Substitutions in a nanobody against a UPF0102 protein

Our target is the UPF0102 protein SAMN05216323_106718 from Bacteroidota, possibly just one domain of it: MDARFELGKVGEAKALEFLVANHFEILETNWLHGHKELDIVARKDGLIHVVEVKTRASAYHEEPKEAVNRRKQKNIVEAADAFIVKHKLLEEVQFDIVSIVIEPVTGKMELEYIPDAFYPGL

We start from this nanobody, numbered sequentially along its chain: QVQLVESGGGLVQAGGSLRLSCAASGSTFYIIAMGWYRQAPGKQREVVATSFLSGGINYADSVKGRFTISRDNDKNTVDLQMNNLKPEDTADYYCRALALSRGAGAPYYWGQGTQVTVSS

The predicted pose of the binder on its target:
């Protein structure tokens, strides 16, 4: 009975668990600003981390590693700016990726944390 | 919405034991972590122990070997067994849950707190 909704939820849960276990303070999850969404906003070591969570099942023809595309990066940066302004935060912002690949047969998860994965464009 | 109800606080002699319990209730929720924090008068609130849904556990250095956290996922409860208590363990103890939410998250939920006093 599991849908794709369940796969994404499991991935977000795993990402949050990883972040908390590594002493991040979670400030927000699934924050909406217009049509844009921030997956996780967290704080650690004087930085605000805007964390994008990518979850996929491994498949026979796996894609090469993929970055967040330029349009999505722009949307994340704009939403992050709105978040910073709304909450009057002063810390520098870092954009990270947590990539989770789930083996469909075993259910085993592989998590990769990619700090500082992209930068605000000009 | 997640509600947290703590129990088990009180007055205990140094060297004694106390068991705190916290039960989470509410509508459908997906709790990633449950744990205990404490705040002594004039001090900052500090983490005591955290139990993760995956089974991972973290303890503050000051309580390792004396305190044991346990979680019952079927009942959505987390207990803190506190042994060999010391006067410096005197504090308000707070249960905290991190729950996965949709759309607009205050990701943390706090209990009302329960007072623990350890007398010498």

All the structures and binding effects here come from computation, and none has been measured.

We begin with Y30N, in the nanobody's CDR1 loop, and predicted affinity for the target is reduced. An aromatic ring gives way to a small amide, but neither version can be placed reliably on the target, so we have no contacts to explain the drop. The starting design remains our parent sequence.

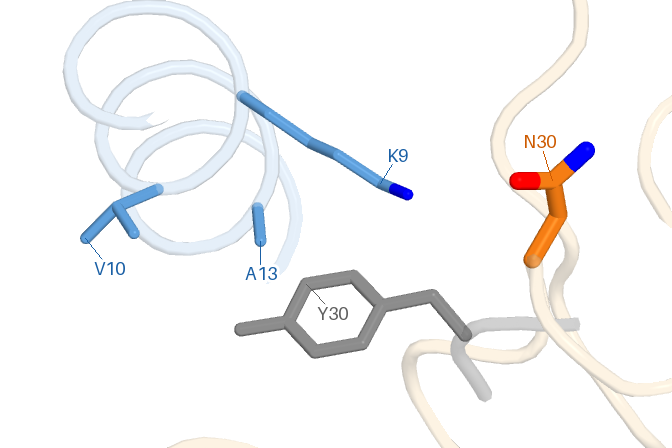
Here is Y30N, with the old side chain in gray, the new one in orange, and target residues K9, V10 and A13 in blue. The close-ups each come from a single predicted structure, whose polar contacts are dashed; only those that persist from model to model count as bonds in the text.

Round two combines L53S/S101P/G105A, and the computed consequence for complex formation is a loss. CDR2 gives up a hydrophobic side chain, while proline and alanine restrict the CDR3 backbone. With the binding geometry uncertain, we cannot say which matters.

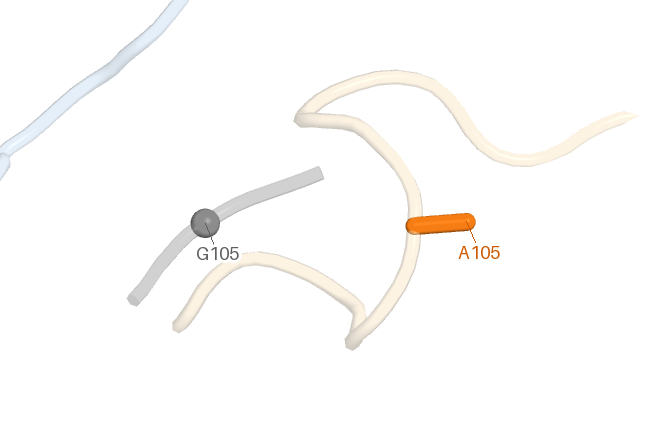
This is G105A, with the old binder laid onto the new pose and no target residue near enough to draw.

In round three, Y30T/P107S/Y108F leaves the nanobody's modelled hold on the target looser. CDR1 loses a ring, and CDR3 loses a proline and a tyrosine hydroxyl. Again there is no dependable interface to interpret.

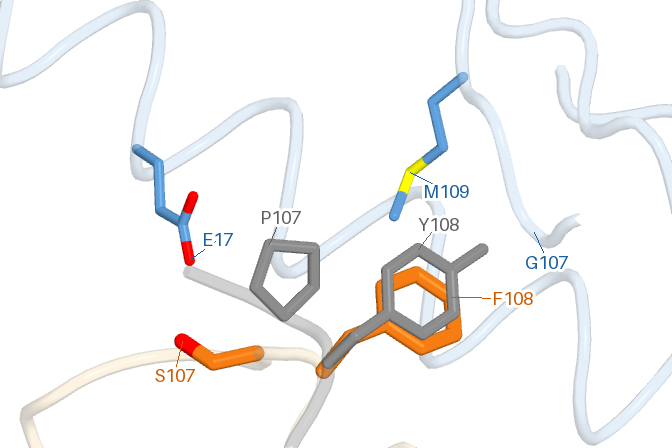
We see Y108F and P107S with target E17, G107 and M109, the old binder superimposed on the new pose.

Round four's variant, N58R/G103W, is predicted to be a weaker binder. It adds positive charge to CDR2 and a bulky ring to CDR3, but where they would sit on the target is unresolved.

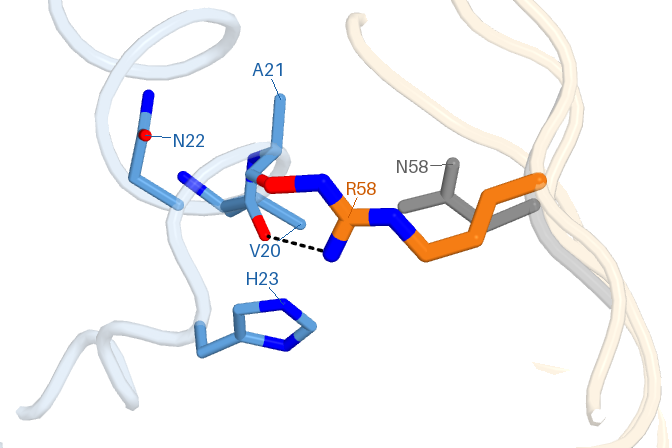
N58R appears beside target V20, A21, N22 and H23.

Round five brings L100I/A106I, and predicted affinity goes down. Both CDR3 positions now branch close to the backbone, which could alter the loop's shape, though we have no trustworthy complex to check.

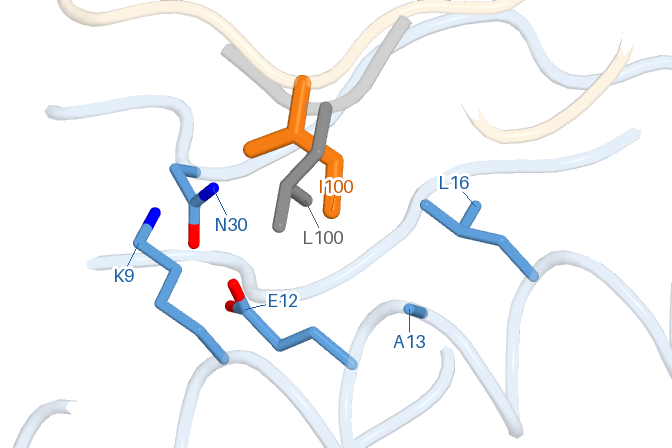
L100I is shown with target K9, E12, A13, L16 and N30.

Round six, S54T, is probably a worse binder, by the prediction. It adds only a methyl group in CDR2, and the still uncertain placement offers no explanation.

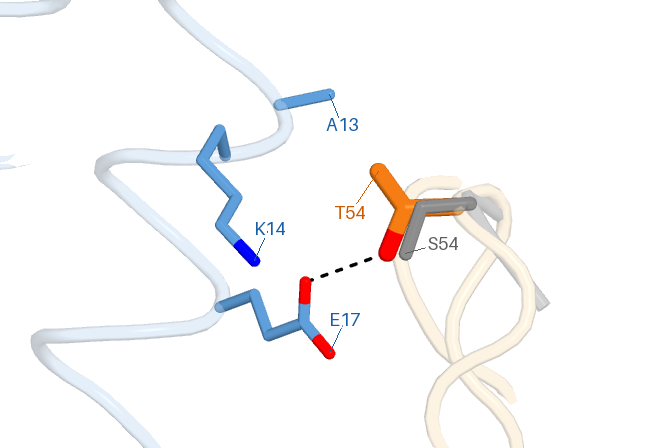
Here is S54T with target A13, K14 and E17, the old binder overlaid on the new pose.

After G103V, in round seven, expected affinity is about unchanged. CDR3 seems to tolerate a side chain here, but no clear binding mode emerges, and we keep the starting sequence.

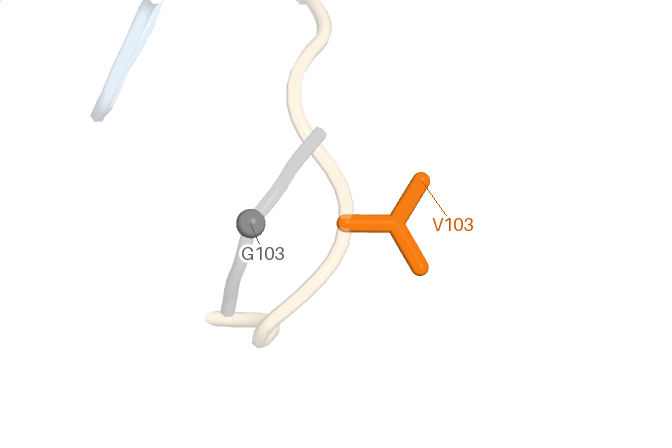
G103V is shown with the old binder laid onto the new pose and no target residue within drawing range.

Round eight pairs Y30I/I32V in CDR1, and the predicted effect on complex formation is a gain. We now have a pose we can interpret. The nanobody's V32 rests against A13, L16 and E17 on a target helix, while its I30 grazes target K9 and A13. Compact aliphatic groups plausibly suit this surface, though we cannot separate their contributions. Both enter the parent sequence.

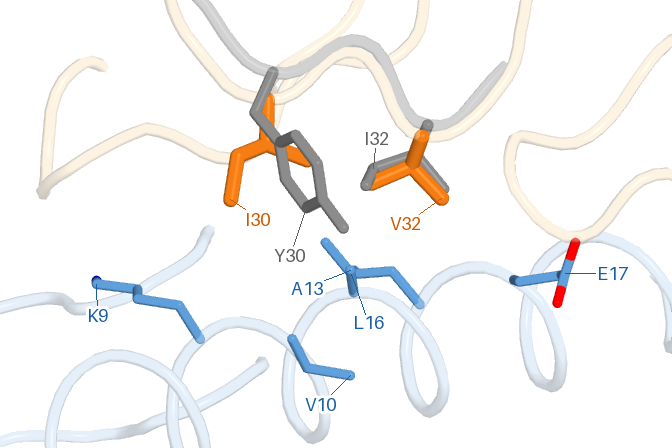
I32V and Y30I appear with target K9, V10, A13, L16 and E17.

In round nine, N58Q makes the modelled hold tighter. The old CDR2 asparagine only brushes target A21, whereas glutamine lies against it and hydrogen bonds to its backbone. The extra methylene probably gives the amide a more comfortable reach. Elsewhere, the nanobody's I30 gains contact with target F5, and its L100 with target K9. We carry Q58 forward.

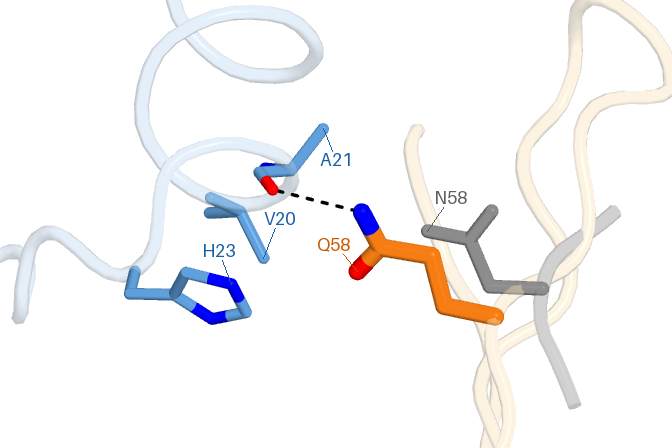
Here is N58Q beside target V20, A21 and H23.

Round ten's variant, P107R, is predicted to behave as an improved binder. The CDR3 proline sits against target I26 and T29, yet arginine finds no lasting partner, and the pose shifts. The nanobody's I30 gains contact with target A13, its R102 meets target F5, and its A104 backbone hydrogen bonds to target K9. In exchange, its L98 leaves target V20, its L100 leaves target L16, and its G105 loses a backbone hydrogen bond to target E28. The benefit therefore seems indirect, arising from the repositioning. R107 joins the parent sequence.

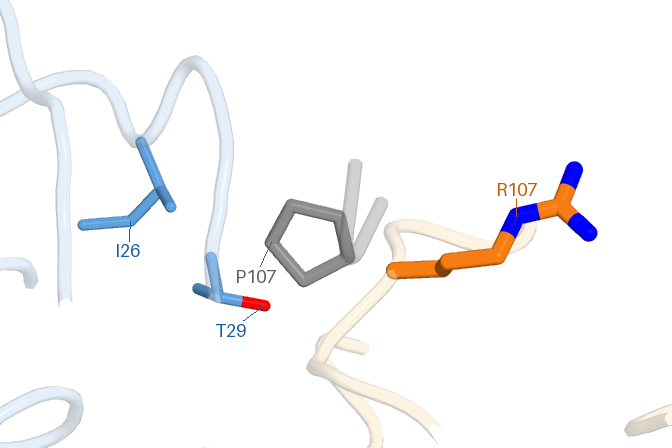
P107R is drawn with target I26 and T29.

Round eleven is F52M/R96Y, and predicted affinity falls. In CDR2, methionine covers target E17, V20 and A21, just as phenylalanine does. At the base of CDR3, arginine's faint contact with target V20 disappears, and tyrosine makes no stable replacement. The nanobody's Y108 also loses its hydrogen bond to the backbone of target I26. That may contribute, but we cannot assign it to either substitution, and neither is kept.

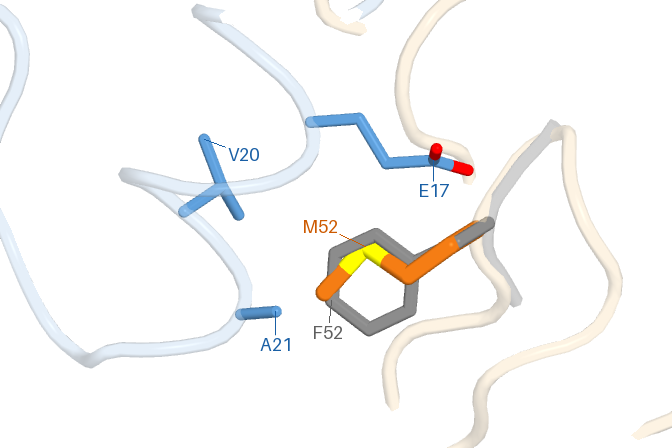
We see F52M against target E17, V20 and A21.

Round twelve, T28N/Q58N/S101T, is computed to be a far worse binder. In CDR1, T28 leans on target R4 and F5, which asparagine only skims. The nanobody's N58 keeps the hydrogen bond to target A21 but loses glutamine's packing, suggesting that Q58 offers more than that bond. Its residue 101 touches target F5 and K9 lightly either way, and its I30 loses target A13. Thinner packing at several sites may explain the result. The parent sequence stands.

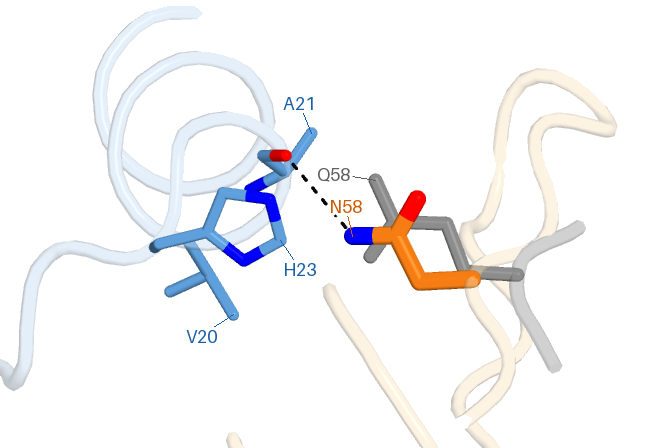
Q58N is shown beside target V20, A21 and H23.

After R102L/G103Y/A104G, in round thirteen, predicted affinity is improved. These CDR3 positions keep their roles: 102 lies against target F5, 103 has no persistent partner, and the backbone of 104 bonds to target K9. Nearby, the nanobody's L100 regains target L16 and its S101 backbone gains a hydrogen bond to target K9, although its T28 loses target F5. Leucine may suit the aromatic ring, and glycine may help the loop settle, but the gain belongs to the trio. We keep all three.

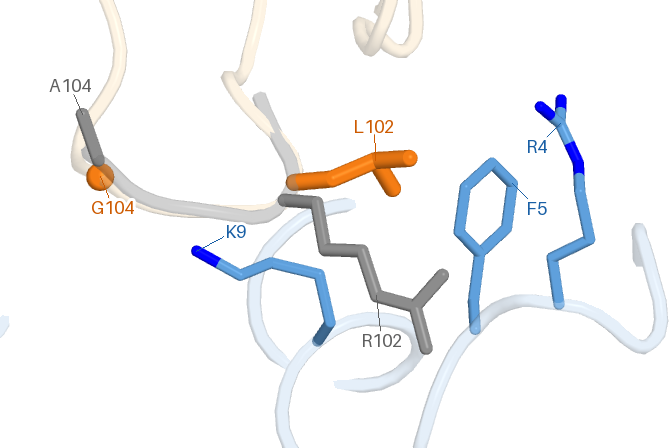
R102L and A104G appear with target R4, F5 and K9.

Round fourteen combines S54K/L100Y/S101D, and the computed consequence for complex formation is a large loss. In the parent sequence, S54 hydrogen bonds to target E17 through both backbone and side chain, L100 nestles among target K9, E12, A13 and L16, and the S101 backbone bonds to target K9. The variant can no longer be placed reliably, even though its new charges look complementary to the target's. Lysine may fail to replace the short hydroxyl, or tyrosine may crowd the helix, but these are guesses. We keep none of them.

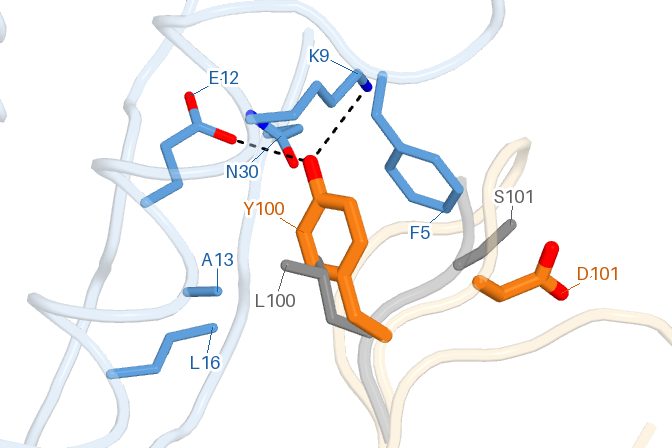
Here are L100Y and S101D with target F5, K9, E12, A13, L16 and N30.

In round fifteen, F52W leaves the predicted hold much looser. Tryptophan meets the same target residues as phenylalanine: E17, V20 and A21. However, the nanobody's Q58 loses both its packing and its hydrogen bond at target A21, and its Y108 loses the bond to target I26. The larger ring probably disturbs the surrounding fit, and F52 stays.

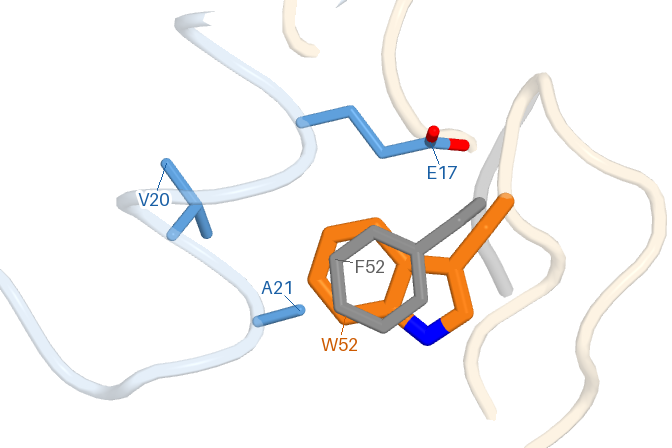
F52W is drawn with target E17, V20 and A21.

Our best design is therefore the one from round thirteen. It carries Y30I/I32V/N58Q/R102L/G103Y/A104G/P107R, has a confidently modelled interface, and is predicted to bind far better than the start.

Its sequence is: QVQLVESGGGLVQAGGSLRLSCAASGSTFIIVAMGWYRQAPGKQREVVATSFLSGGIQYADSVKGRFTISRDNDKNTVDLQMNNLKPEDTADYYCRALALSLYGGARYYWGQGTQVTVSS

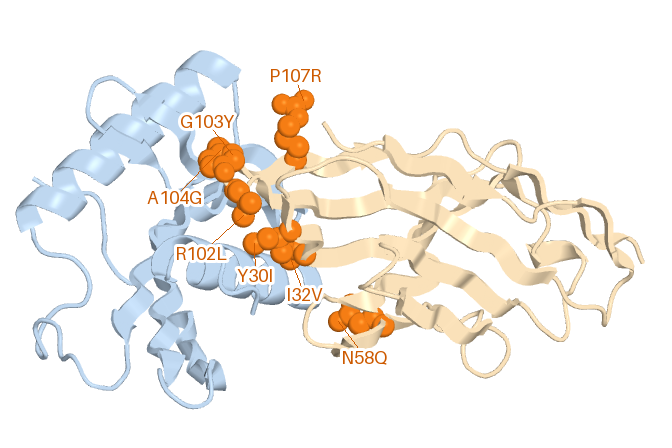
This is the whole complex, with the target in pale blue, the nanobody in pale orange, and side chains that differ from the start as orange spheres.

So what does this target want? The predictions favor moderately sized hydrophobic groups along its helix and the adjoining loop. The nanobody sets I30 against target F5 and A13, V32 against A13, L16 and E17, F52 against E17, V20 and A21, L100 against K9, E12, A13 and L16, and L102 against F5.

Around that surface, they favor hydrogen bonds. Target E17 pairs with the nanobody's small S54 hydroxyl and the backbone of its residues 53 and 54. The nanobody's Q58 amide and Y108 hydroxyl reach the target backbone at A21 and I26, respectively. The CDR3 backbone engages target K9 through S101 and G104, and target T29 through A106. Arginine is preferred to proline at nanobody position 107, apparently for its effect on the pose.

The clearest thing to avoid in the nanobody is tryptophan at 52, followed by shortening Q58 to asparagine. The predictions also disfavor S54K/L100Y/S101D and F52M/R96Y, though those warnings apply only to the combinations.